Fitting a nanobody to a Crossiella acyl carrier protein

The surface this nanobody covers on an acyl carrier protein from Crossiella spans helices and loops, with oily side chains set among charged ones. The structures here are computed, so every effect on binding is a prediction too.

Target sequence: MNESGSRVSKSVAEAGREALGADAPMAGANFFELGGDSLAAAKMADGLSTDLGVEVPAELIFDADDLQDLAAKLEARLNEPEGLSAEPRKR

Starting nanobody: QVQLVESGGGLVQAGGTLKLSCAASGSSFGFILMAWYRQAPGKQRELVASINALGRTNYADSVKGRFTISKDNAENTLYLRMNSLKPEDTAVYYCKARELGPPGDEDYWGQGTQVTVSS

The predicted pose of the binder on its target:
Amino acid sequence: MNESGSRVSKSVAEAGREALGADAPMAGANFFELGGDSLAAAKMADGLSTDLGVEVPAELIFDADDLQDLAAKLEARLNEPEGLSAEPRKR
Amino acid sequence: QVQLVESGGGLVQAGGTLKLSCAASGSSFGFILMAWYRQAPGKQRELVASINALGRTNYADSVKGRFTISKDNAENTLYLRMNSLKPEDTAVYYCKARELGPPGDEDYWGQGTQVTVSS
Repeated sequence: MNESGSRVSKSVAEAGREALGADAPMAGANFFELGGDSLAAAKMADGLSTDLGVEVPAELIFDADDLQDLAAKLEARLNEPEGLSAEPRKR
Repeated sequence: QVQLVESGGGLVQAGGTLKLSCAASGSSFGFILMAWYRQAPGKQRELVASINALGRTNYADSVKGRFTISKDNAENTLYLRMNSLKPEDTAVYYCKARELGPPGDEDYWGQGTQVTVSS
């Protein structure tokens, strides 16, 4: 199934609801503006990590413009194509 | 911290089969990507196969239909099953893992395991 984008967005929305309370908006407010603190960020990061099967650092949550931006950044990094070059793209 | 250890390489006759393993330690969750690369003498290192956290796989054209990448999340181990081996598959095979991080992702590499395919 070709649903990777909706899977990540769904995970962010759910983790956001669990960490910040029901109806946290996906757009227009960053994590701190939504009332988030370090405990909430750790809780959200843990929920995302468990659901996506990767380690999501809380810093990504702090650095996102809003939850929609977080979802877009995670989607891009999870689906980044691996190259065929002789050198790895990063060290 | 994160450590990757390859095993399963060796000498095999053309047409043979090998299964490479890469045991990962030092991460409490999975990686966003794991991959096998290979480097033959005098050649540039090339991607052989990859698998991401969402289960999406990619293969180099030269190995499609012969090699299978897989991952055991419970044992944090990456595999490469190589069938119908040819002398041109001779190379050092490297395991790679990518961890999601700030500001950028972090790549880890194993030390490599030699695969030699004789005619």

Numbering runs sequentially along each chain, without an antibody scheme. Replacements are always in the nanobody, whose binding loops are CDR1, CDR2 and CDR3. Each candidate is built on the current lead, initially the starting design.

In CDR1, S28 has no steady contact, while CDR3's E99 sits near the target's like-charged E55. With S28R and E99R, which way would binding move?

Result: Upward, most likely, and this becomes the current lead. R28 forms a salt bridge with target D46, and R99 with E55. Turning repulsion into attraction plausibly helps, though the replacements share the credit.

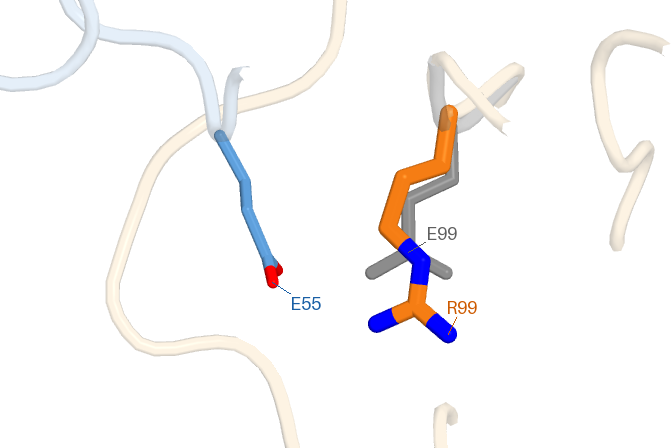
E99R beside target E55, with the old side chain gray, the new one orange and target residues blue. Here and below, any dashes link polar atoms that lie close in one sampled model; the text follows the consensus of the predictions, so the two can differ.

CDR1's G30 makes a backbone hydrogen bond with target G53, and I32 rests against target V54, R77 and L78. What are G30L and I32A likely to do to binding?

Result: Likely enhance it, so both stay. L30 lies along target G53, V54 and E55, bonding backbone to backbone with E55, while A32 only grazes the surface. Nanobody N52, A53 and L54 gain contacts as F29 loses some, suggesting a better overall fit.

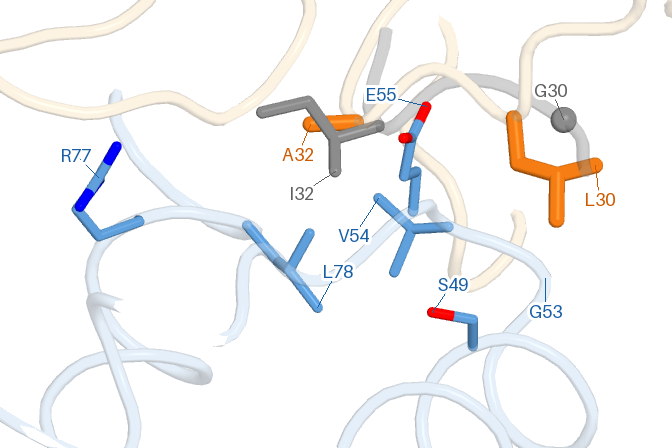
G30L and I32A with target G53, V54, E55 and L78.

CDR1's L33 leans on target E82, and CDR2's A53 on target V54. How does a candidate with L33H and A53Y fare?

Result: Far worse, by prediction. H33 hydrogen-bonds to the backbone of target E80, and Y53 to target R7 and L52, but the nanobody shifts. The rings may be too bulky for the previous fit.

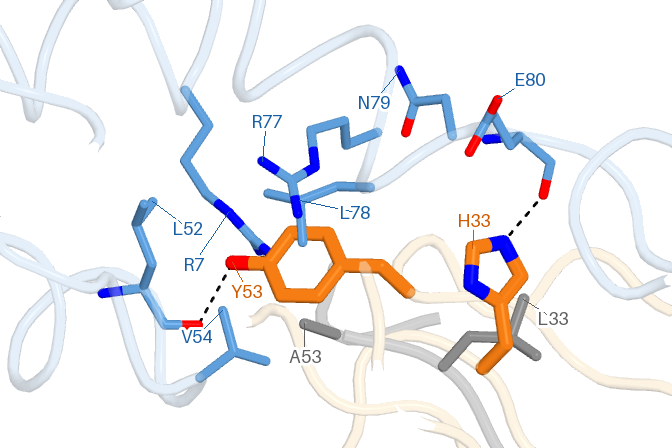
L33H and A53Y with target R7, L52, V54, L78 and E80.

With A53 still against target V54, and CDR2's R56 brushing target N79, is the effect of A53N and R56N on affinity positive, negative or null?

Result: Strongly negative in the model. N53 hydrogen-bonds to the backbone of target L52, and N56 to N79, yet the pose moves again. Position 53 may prefer something small, although neither replacement there comes alone.

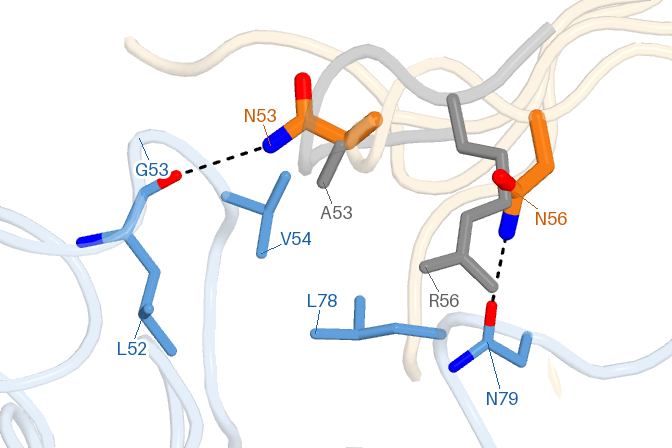
A53N and R56N with target L52, V54 and N79.

CDR1's F31 skims target G53 and V54, and L33 contacts E82. If the current lead acquires F31E and L33Q, where does binding go?

Result: Probably nowhere, and the current lead stands. E31 remains peripheral, while Q33 hydrogen-bonds to target E80 and E82. Such bonds may merely replace bonds to water. Nanobody L30 loses contacts here, as in the previous two candidates, so that loss alone cannot explain their decline.

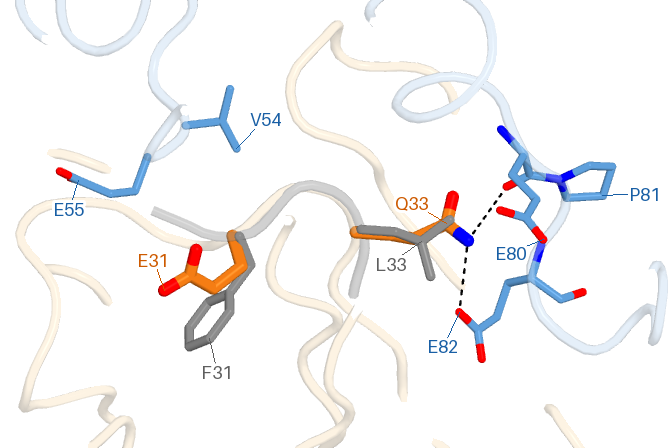
F31E and L33Q with target V54, E55, E80 and E82.

CDR2's N52 hydrogen-bonds to target N79 and the backbone of L78, while CDR3's P102 sits against target P57 and E59. What should we expect from N52Y and P102R?

Result: Much weaker predicted binding. Y52 bonds to the backbone of target E80 and E82 instead, and R102 keeps E59 but leaves P57. The tyrosine's new bonds may be poor substitutes for the asparagine's.

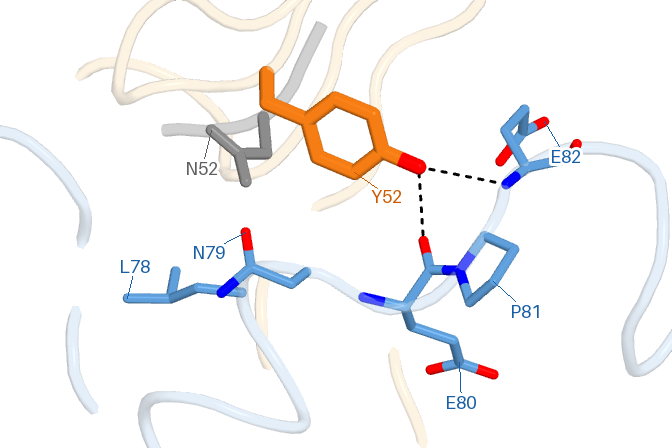
N52Y with target L78, N79, E80 and E82.

In CDR3, L100 nestles against target V54, P57 and R77, and G104 just reaches R77. How do L100E and G104Y compare with the current lead?

Result: They are predicted to fare far worse, with no reliable placement on the target. Putting a charge against oily V54 and P57 is a plausible cause, but the tyrosine could contribute.

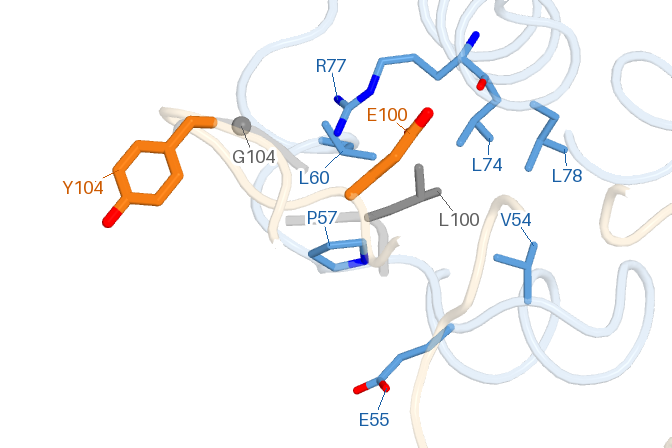
L100E and G104Y laid onto the earlier design's pose, near target V54, P57 and R77.

L30 follows the target's G53 to E55 stretch, and CDR3's D105 pairs with target R77 while sitting near the like-charged E80. What sign does the effect of L30I and D105L take?

Result: Sharply negative, as computed, and the pose is uncertain. Leucine cannot keep the salt bridge, and isoleucine's branch near the backbone may disturb CDR1. Either could be responsible.

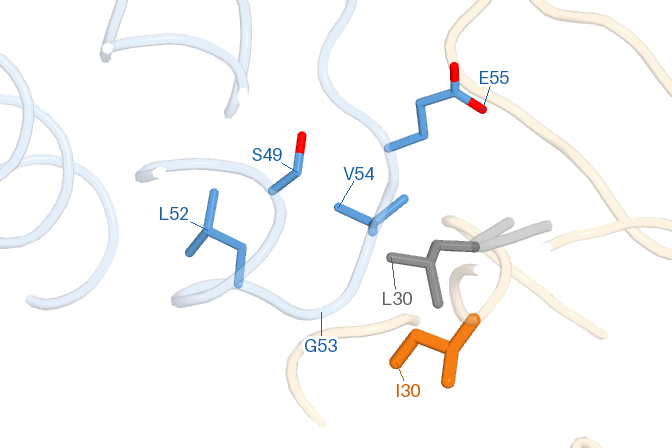
L30I with target G53, V54 and E55.

CDR3's R98 forms salt bridges with target E80 and E82, and G104 lightly touches R77. Suppose we add R98K and G104D: which way does binding move?

Result: Upward, most likely, giving a new current lead. K98 pairs only with E82, and D104 finds no steady partner. The contacts do not explain this gain.

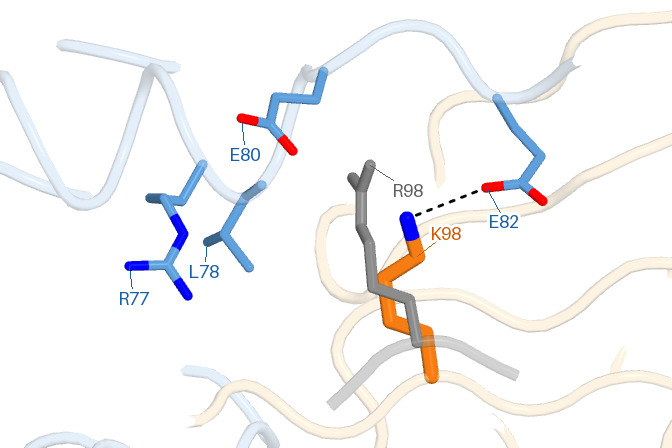
R98K with target R77, E80 and E82.

CDR1's F29 now grazes target G53, and P102 still meets P57 and E59. What are F29H and P102R likely to do?

Result: Likely diminish binding. H29 brushes target E55, and R102 holds no steady contact. Both candidates with R102 give up P57, which suggests arginine is a poor trade for proline's packing despite the acid nearby.

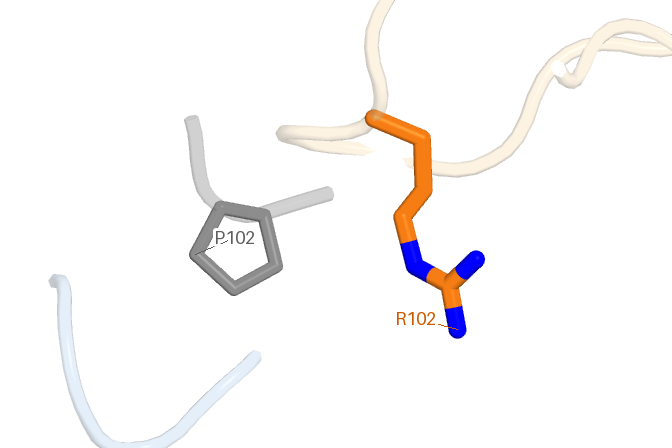
P102R with the old binder laid onto the new pose, and no target residue close enough to draw.

R99 pairs with target E55, and CDR3's G101 hydrogen-bonds through its backbone to target R77. How does the candidate carrying R99S and G101L fare?

Result: Far worse in the prediction, which cannot settle on a pose. Serine removes the positive charge, and leucine may crowd a turn that needs glycine.

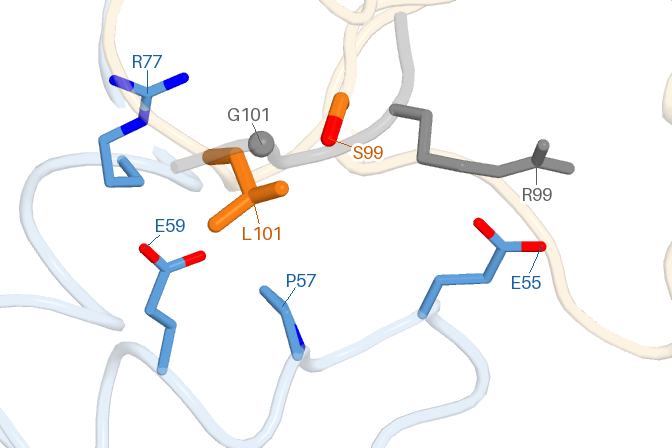
R99S and G101L with target E55, P57 and R77.

N52 holds target L78 and N79, and R99 holds E55. Are N52P and R99I positive, negative or null for affinity?

Result: Heavily negative, the model suggests. P52 scarcely reaches L78, I99 has no steady contact, and nanobody A53 and L54 lose packing. Removing polar anchors from both loops probably loosens the fit.

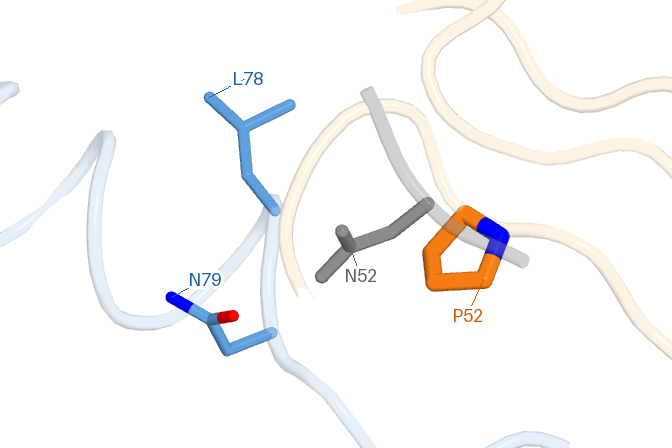
N52P with target L78 and N79.

R28 by now has no steady partner, and P102 rests on target P57 and E59. Given R28G and P102F, which direction would binding take?

Result: Upward, most likely, and both join the current lead. G28 also stays clear of the target, while F102 spreads across target E59, L60 and D63. The ring's wider packing is the likelier cause, though it is not tested alone.

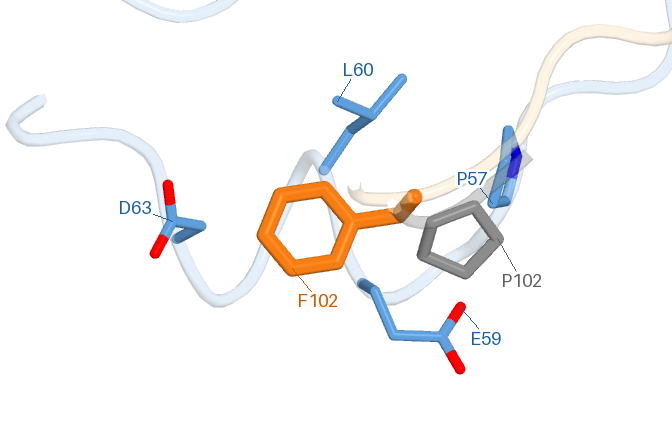
P102F with target P57, E59, L60 and D63.

L33 contacts target E82, and N52 bonds to L78 and N79. What might L33K and N52T do to binding?

Result: Likely diminish it greatly. K33 gains a salt bridge with E82 and a bond to E80's backbone, but T52 only skims L78. Every candidate replacing N52 falls steeply, which points to its hydrogen bonds, although each carries a second change.

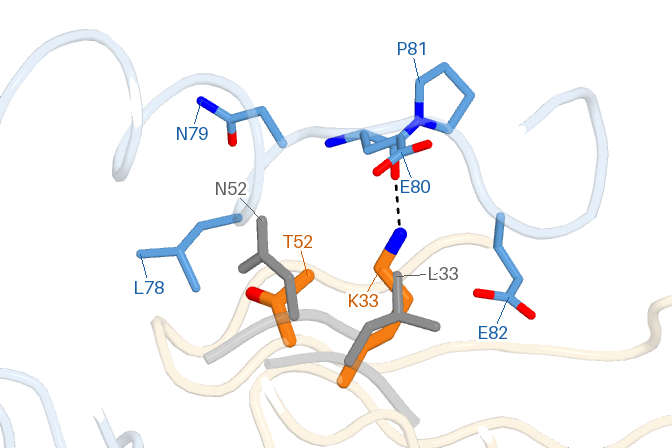
L33K and N52T with target L78, N79, E80 and E82.

L100 sits among target V54, P57, L60 and R77, and D105 pairs with R77. How do L100P and D105G fare?

Result: Far worse, with no dependable pose predicted. Proline shortens the oily side chain and constrains the backbone, while glycine drops the salt bridge. Both plausibly weaken CDR3's hold.

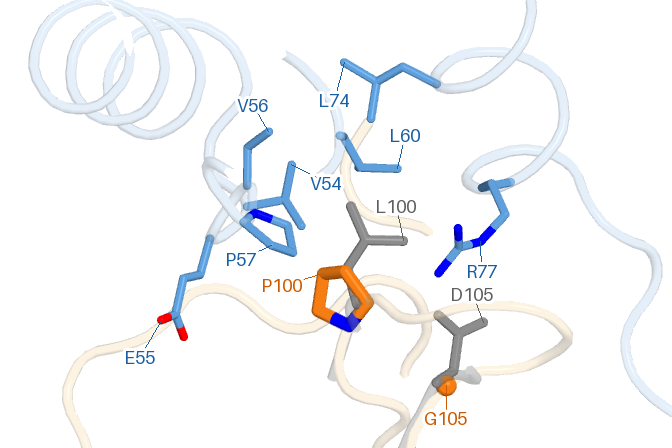
L100P and D105G laid onto the earlier design's pose, near target V54, P57, L60 and R77.

L30 and L100 both touch target V54, with L30 also meeting G53 and E55, and L100 meeting P57, L60 and R77. What is the effect of L30F and L100F on affinity?

Result: Negative, by prediction. F30 adds target S49, and F100 trades L60 for L78, while nanobody L54 loses target V8. Shape seems to matter here as well as oiliness.

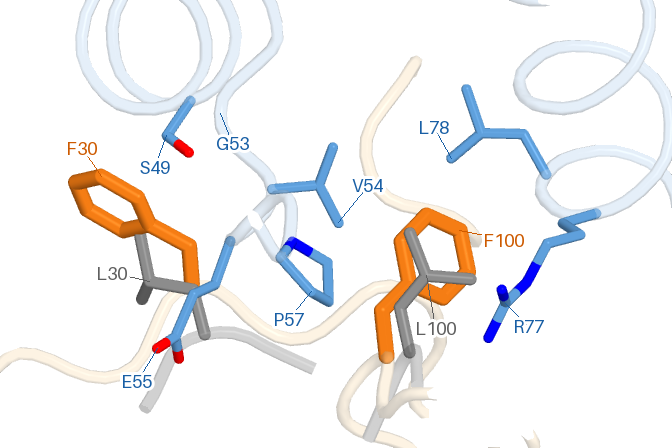
L30F and L100F with target S49, V54, P57 and L78.

The best design overall carries G30L, I32A, R98K, E99R, P102F and G104D, with position 28 ending as glycine. It is predicted to bind far better than the start, with a confidently modelled interface.

Final nanobody: QVQLVESGGGLVQAGGTLKLSCAASGSGFLFALMAWYRQAPGKQRELVASINALGRTNYADSVKGRFTISKDNAENTLYLRMNSLKPEDTAVYYCKAKRLGFPDDEDYWGQGTQVTVSS

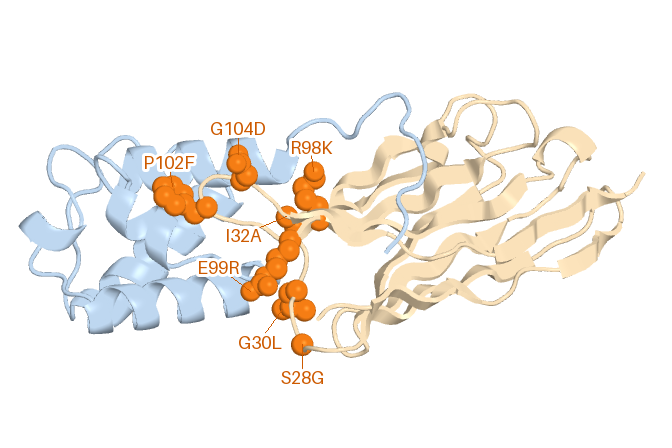
The whole final complex, with the target pale blue, the nanobody pale orange and side chains that differ from the start as orange spheres.

The predictions favor oily side chains of the right size: leucine at nanobody position 30 along target G53 to E55, leucine at 100 against target V54, P57, L60 and R77, and phenylalanine at 102 over target E59, L60 and D63. Around them, they favor R99 facing target E55, G101 and D105 holding target R77, and N52 bonding to target L78 and N79. The nanobody's Y37 and K96, never varied, engage target E82.

They lean against enlarging nanobody A53, putting arginine at 102, swapping the leucines at 30 and 100, or giving up those polar anchors for new hydrogen bonds elsewhere. Because replacements come in pairs, each single-position preference remains an inference.